The target is the flagellar export chaperone FliS from Clostridium.

Target sequence: MYNANAHNIYKNNSINCASREQLLLMLVDGAVKFAKRGKLGIEENNIKMAHESLVRVQDIFSELMATLDRNAGEWTNDLFELYRFINETAAQANLKKDITKANELIDLVSGIRDMWYEAYAISKKQAL

Starting nanobody, numbered sequentially along its chain: QVQLQESGGGLVQAGGSLRLSCAASGTISNFLLMGWYRQAPGKEREFVATIIRGVITRYADSVKGRFTISRDNAKNTVYLQMNSLKPEDTAVYYCAVTIPNARSLSRGIDYWGQGTQVTVSS

All structures and binding changes described here are computational predictions, not experimental observations.

## Trial 1

After T98L and R107K in the binder's CDR3, predicted binding is on par with that of the starting design, which remains the incumbent. Position 98 rests against target W75 as either threonine or leucine, while position 107 stays positive and only grazes the target. Similar contacts plausibly explain the similar result.

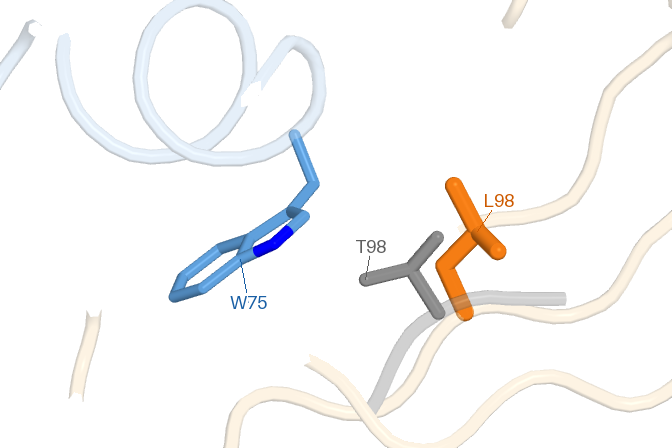
T98L beside target W75, with the old side chain gray, the new one orange and the target blue. Each close-up shows one of several predicted models, with close polar atoms joined by dashes; the text counts only contacts that most of the models share.

## Trial 2

With R58M in CDR2 and R107Q, the binder is predicted to bind more weakly than the incumbent. Binder R58 forms salt bridges with target E74 and D78, which neutral methionine cannot replace. The variant has no reliable pose, but this loss seems a likelier cause than the swap at peripheral position 107.

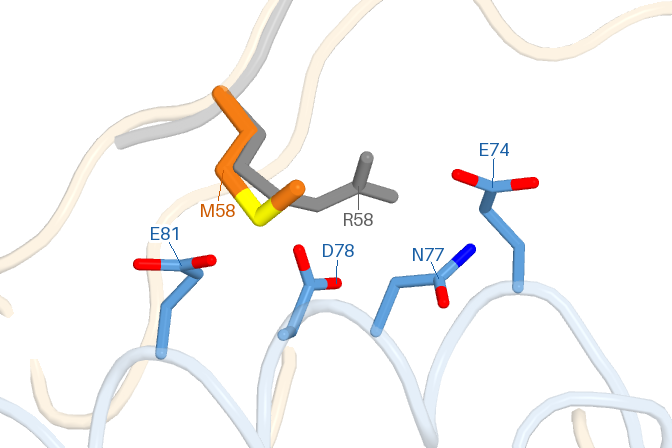
R58M overlaid on the incumbent's pose, near target E74, N77, D78 and E81.

## Trial 3

Combining T50I and I56L in CDR2 with P100S and I109L in CDR3 hinders modelled binding. Isoleucine cannot make binder T50's hydrogen bond to target D78, and serine lacks the ring that binder P100 sets against target W75, M115 and W116. Either loss could matter, though the variant cannot be placed with confidence.

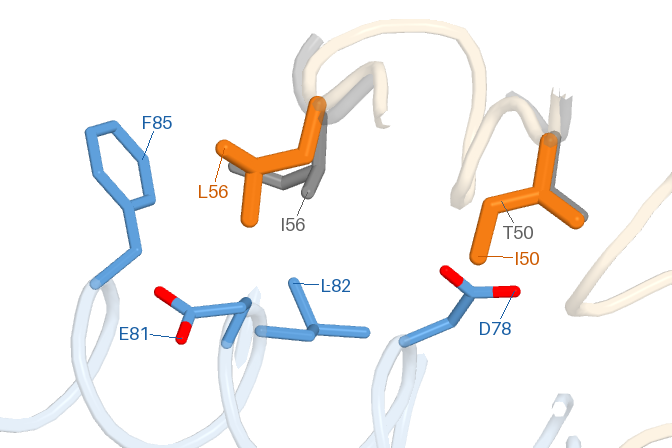
I56L and T50I overlaid on the incumbent's pose, near target D78, E81, L82 and F85.

## Trial 4

CDR2 receives V55L and R58L, and the predicted outcome is a decline. Binder V55 lies against target F85, and leucine preserves its hydrophobic character. At position 58, however, leucine removes the charge facing target E74 and D78. No dependable pose emerges, but the missing salt bridges are again the natural suspect.

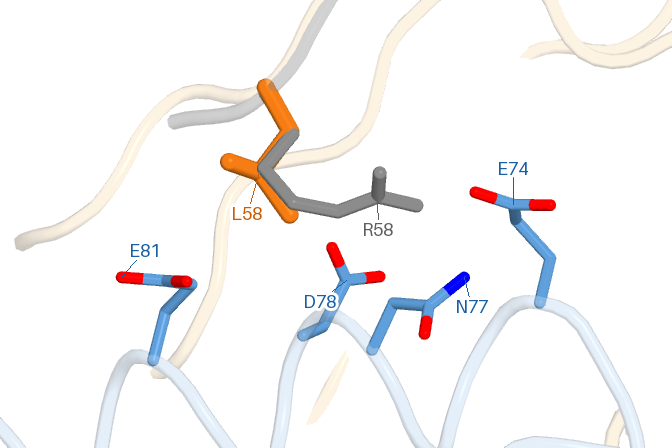
R58L overlaid on the incumbent's pose, near target E74, N77, D78 and E81.

## Trial 5

Per the model, binding after I52F in CDR2 and G108A in CDR3 moves sharply upward, making this the new incumbent. Binder I52 touched target D78 and L82; phenylalanine keeps L82 and reaches G111 and I112. Alanine's methyl group meets target W75, which glycine only brushed. Both swaps may improve packing, and their contributions cannot be separated.

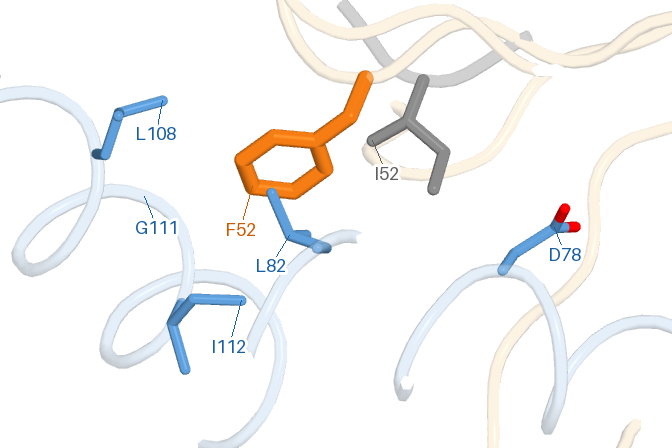
I52F among target D78, L82, L108, G111 and I112.

## Trial 6

If F52I, R58S, T98D and L105F were made, binding would be expected to suffer severely. Serine cannot sustain binder R58's salt bridges, and aspartate at 98 brings a negative charge to a position touching target W75. Both are plausible penalties, but with no trustworthy pose, the effects at 52 and at CDR3 position 105 remain unclear.

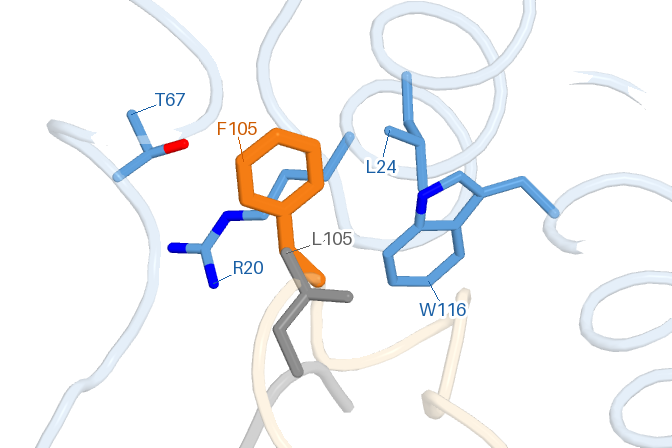
L105F near target R20, L24, T67 and W116.

## Trial 7

Computed binding after T50S, I56L, P100L and L105F is worse than the incumbent's. Binder S50 keeps the hydrogen bond to target D78, and F105 extends from target W116 to R20, L24 and T67. However, binder L56 loses target L82 and L108, binder L100 loses target W75, and binder R58 no longer bridges to target E74. These losses apparently outweigh the added contacts.

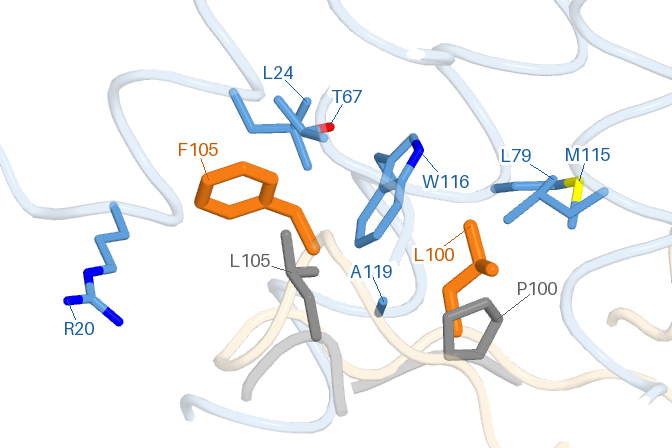
L105F and P100L near target R20, L24, T67, M115 and W116.

## Trial 8

With I56L, R58H, P100L and R103E, the binder is predicted to bind far more weakly than the incumbent. R103 in CDR3 forms a salt bridge with target E21, which glutamate would tend to repel. Histidine at 58 is shorter than arginine and mostly uncharged. The pose is uncertain, but disrupting both charged sites could explain the drop.

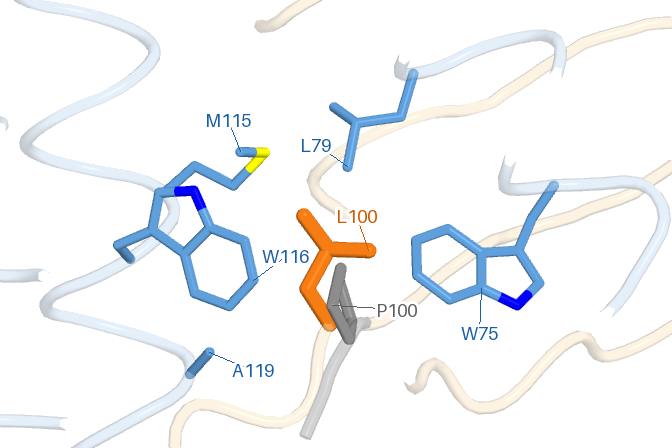
P100L among target W75, L79, M115, W116 and A119.

## Trial 9

Together, L33A in CDR1, G54D and I56L in CDR2, and R103L greatly help predicted binding, and all are carried forward. Binder L103 gives up the salt bridge but still touches target E21 and S123, adding Y120. The smaller A33 keeps target D78 and releases L79, while nearby binder N30 gains hydrogen bonds to target E118.

Binder D54 makes no lasting contact, and L56 retains target L82 and F85. The gain may come from hydrophobic packing at 103 and a better seated CDR1, though no swap is isolated.

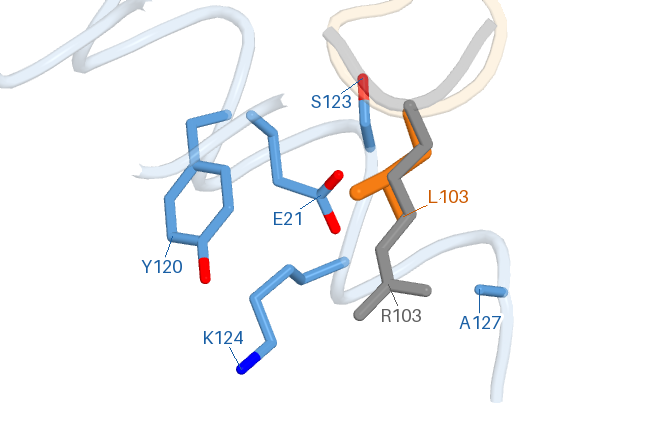
R103L beside target E21, Y120, S123, K124 and A127.

## Trial 10

The binder receives I28Y and S29N in CDR1, plus T50Y and P100W, and the computed outcome is a steep decline. Every swap enlarges a residue already in contact: I28 with target E118 and I122, S29 with target E118, T50 with target D78, and P100 with target W75, M115 and W116. Crowding is a reasonable inference, although no reliable pose confirms it.

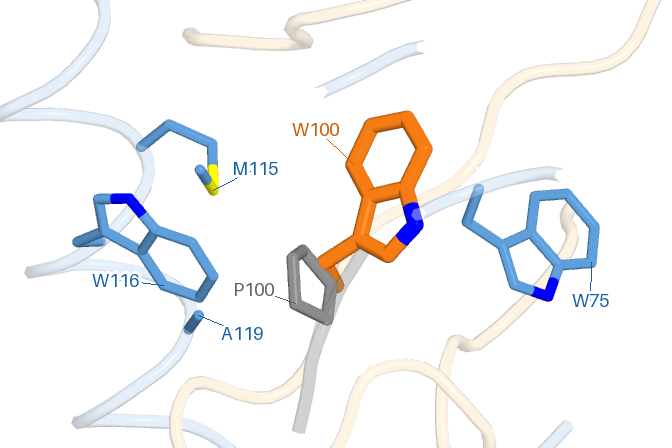
P100W among target W75, M115, W116 and A119.

## Trial 11

Per the model, binding after A33H and I99F moves sharply downward from the incumbent. Histidine adds contact with target W75 and a hydrogen bond to D78, and phenylalanine in CDR3 adds target M115. Yet binder L32 leaves target W75, D78 and L79 for G111 and I112. Local gains may therefore come at the price of displacing a well seated neighbor.

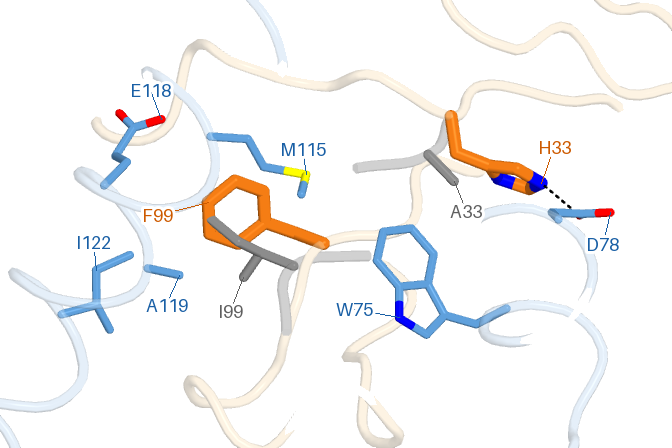
I99F and A33H near target W75, D78, M115, E118, A119 and I122.

## Trial 12

If L32M in CDR1 and R53N in CDR2 were made, modelled binding would be badly compromised. Methionine keeps target M115 but trades W75, D78 and L79 for E118 and A119. Asparagine loses arginine's contact with target G111. As in trial 11, a large decline accompanies the departure of binder residue 32 from its site, suggesting that this packing matters.

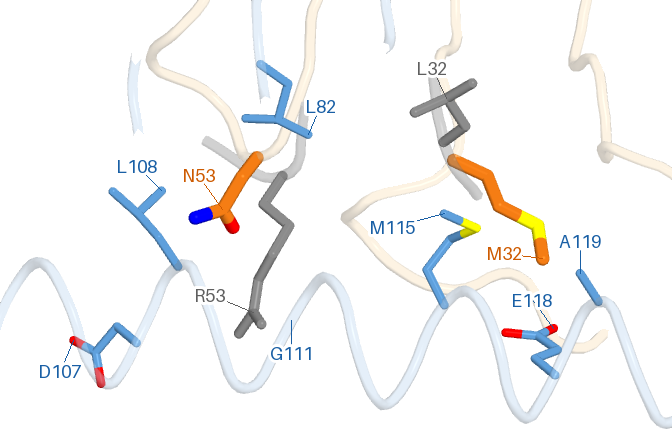
L32M and R53N near target L82, G111, M115, E118 and A119.

## Trial 13

Predicted binding after F52I and the CDR3 swap S104D is better than the incumbent's, so this design takes its place. The restored isoleucine touches target D78 and L82, while binder R53 gains contact with L82 and a hydrogen bond to the target's G111 backbone. Perhaps the smaller residue makes room for arginine. Binder D104 has no persistent contact to explain any contribution. Phenylalanine, despite trial 5, appears dispensable in this background.

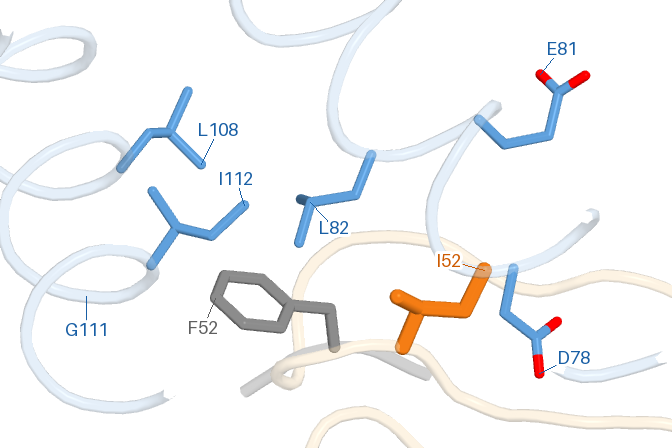
F52I among target D78, L82, G111 and I112.

## Trial 14

With A33R and I52Y, the binder is expected to bind more weakly than the incumbent. Arginine gains a salt bridge to target D78 and contact with W75, and tyrosine adds target L79. Meanwhile, binder I28 loses target I122, and binder N30 loses target D114 and M115. Extra bulk may again be unsettling CDR1.

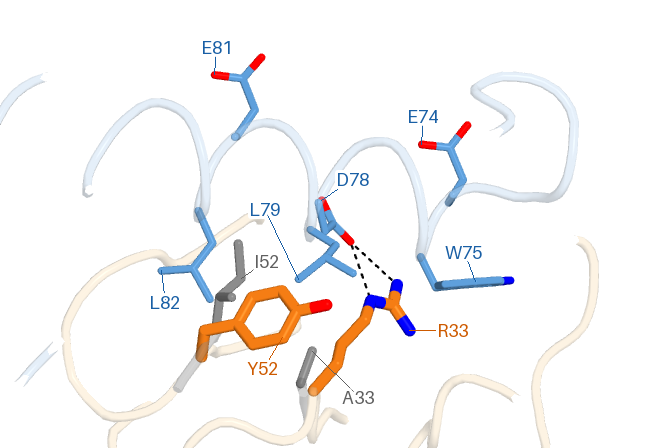
I52Y and A33R near target W75, D78, L79 and L82.

## Trial 15

Pairing I52T with R53S strongly hinders computed binding. Threonine retains only target L82, while serine loses the hydrogen bond to target G111 and merely skims L108. The pose shifts, and CDR1 contacts with target D114, E118 and I122 are lost. These short polar residues probably offer too little support for the incumbent's orientation.

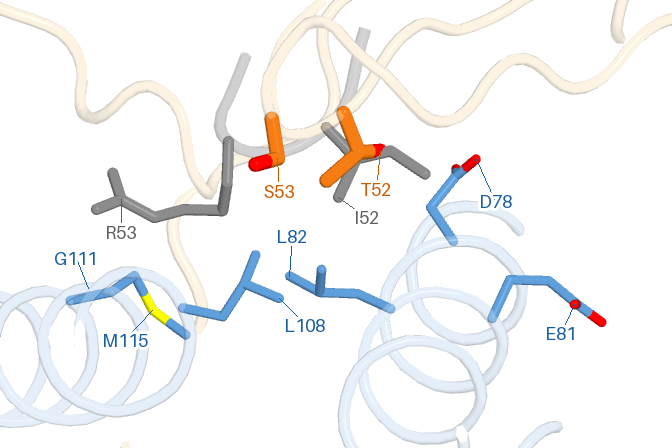
I52T and R53S near target D78, L82, L108 and G111.

## Trial 16

CDR1 receives I28V and S29G, and the predicted outcome is essentially no change, so the incumbent stays. Valine loses isoleucine's contacts with target E118 and I122, and glycine loses a backbone hydrogen bond to E118. Binder I109 picks up target I122, which may compensate, or the lost contacts may simply contribute little.

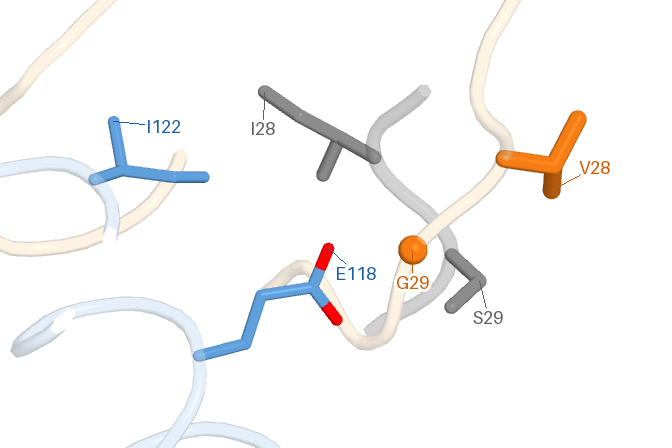
I28V and S29G beside target E118 and I122.

## What FliS wants from a binder

The best design comes from trial 13 and is predicted to bind far better than the start. It carries L33A, G54D, I56L, R103L, S104D and G108A, with position 52 back to isoleucine.

Final sequence: QVQLQESGGGLVQAGGSLRLSCAASGTISNFLAMGWYRQAPGKEREFVATIIRDVLTRYADSVKGRFTISRDNAKNTVYLQMNSLKPEDTAVYYCAVTIPNALDLSRAIDYWGQGTQVTVSS

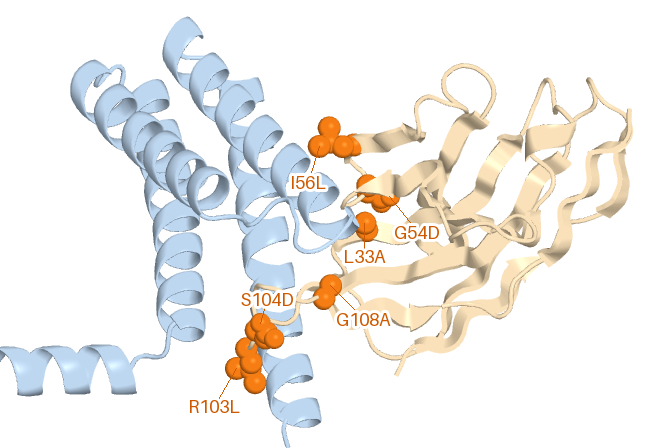
The final complex, with the target pale blue, the binder pale orange and side chains that differ from the start as orange spheres.

The predictions favor arginine at binder position 58, facing target E74 and D78, and a small hydrogen bond donor at 50. Around target W75, M115 and W116, they favor the binder's nonpolar L32, P100 and A108. Near target L82 and G111, they favor a hydrophobic residue at 52, with isoleucine beside R53 in the best design. Alanine suits position 33, and leucine at 103, against target Y120, appears to make a salt bridge there unnecessary.

The predictions disfavor replacing R58 or P100, placing bulky polar residues at 33, dislodging L32, and shortening 52 and 53 together. Because every trial combines swaps, these preferences are inferences, but they suggest that new contacts help most when the central ones stay in place.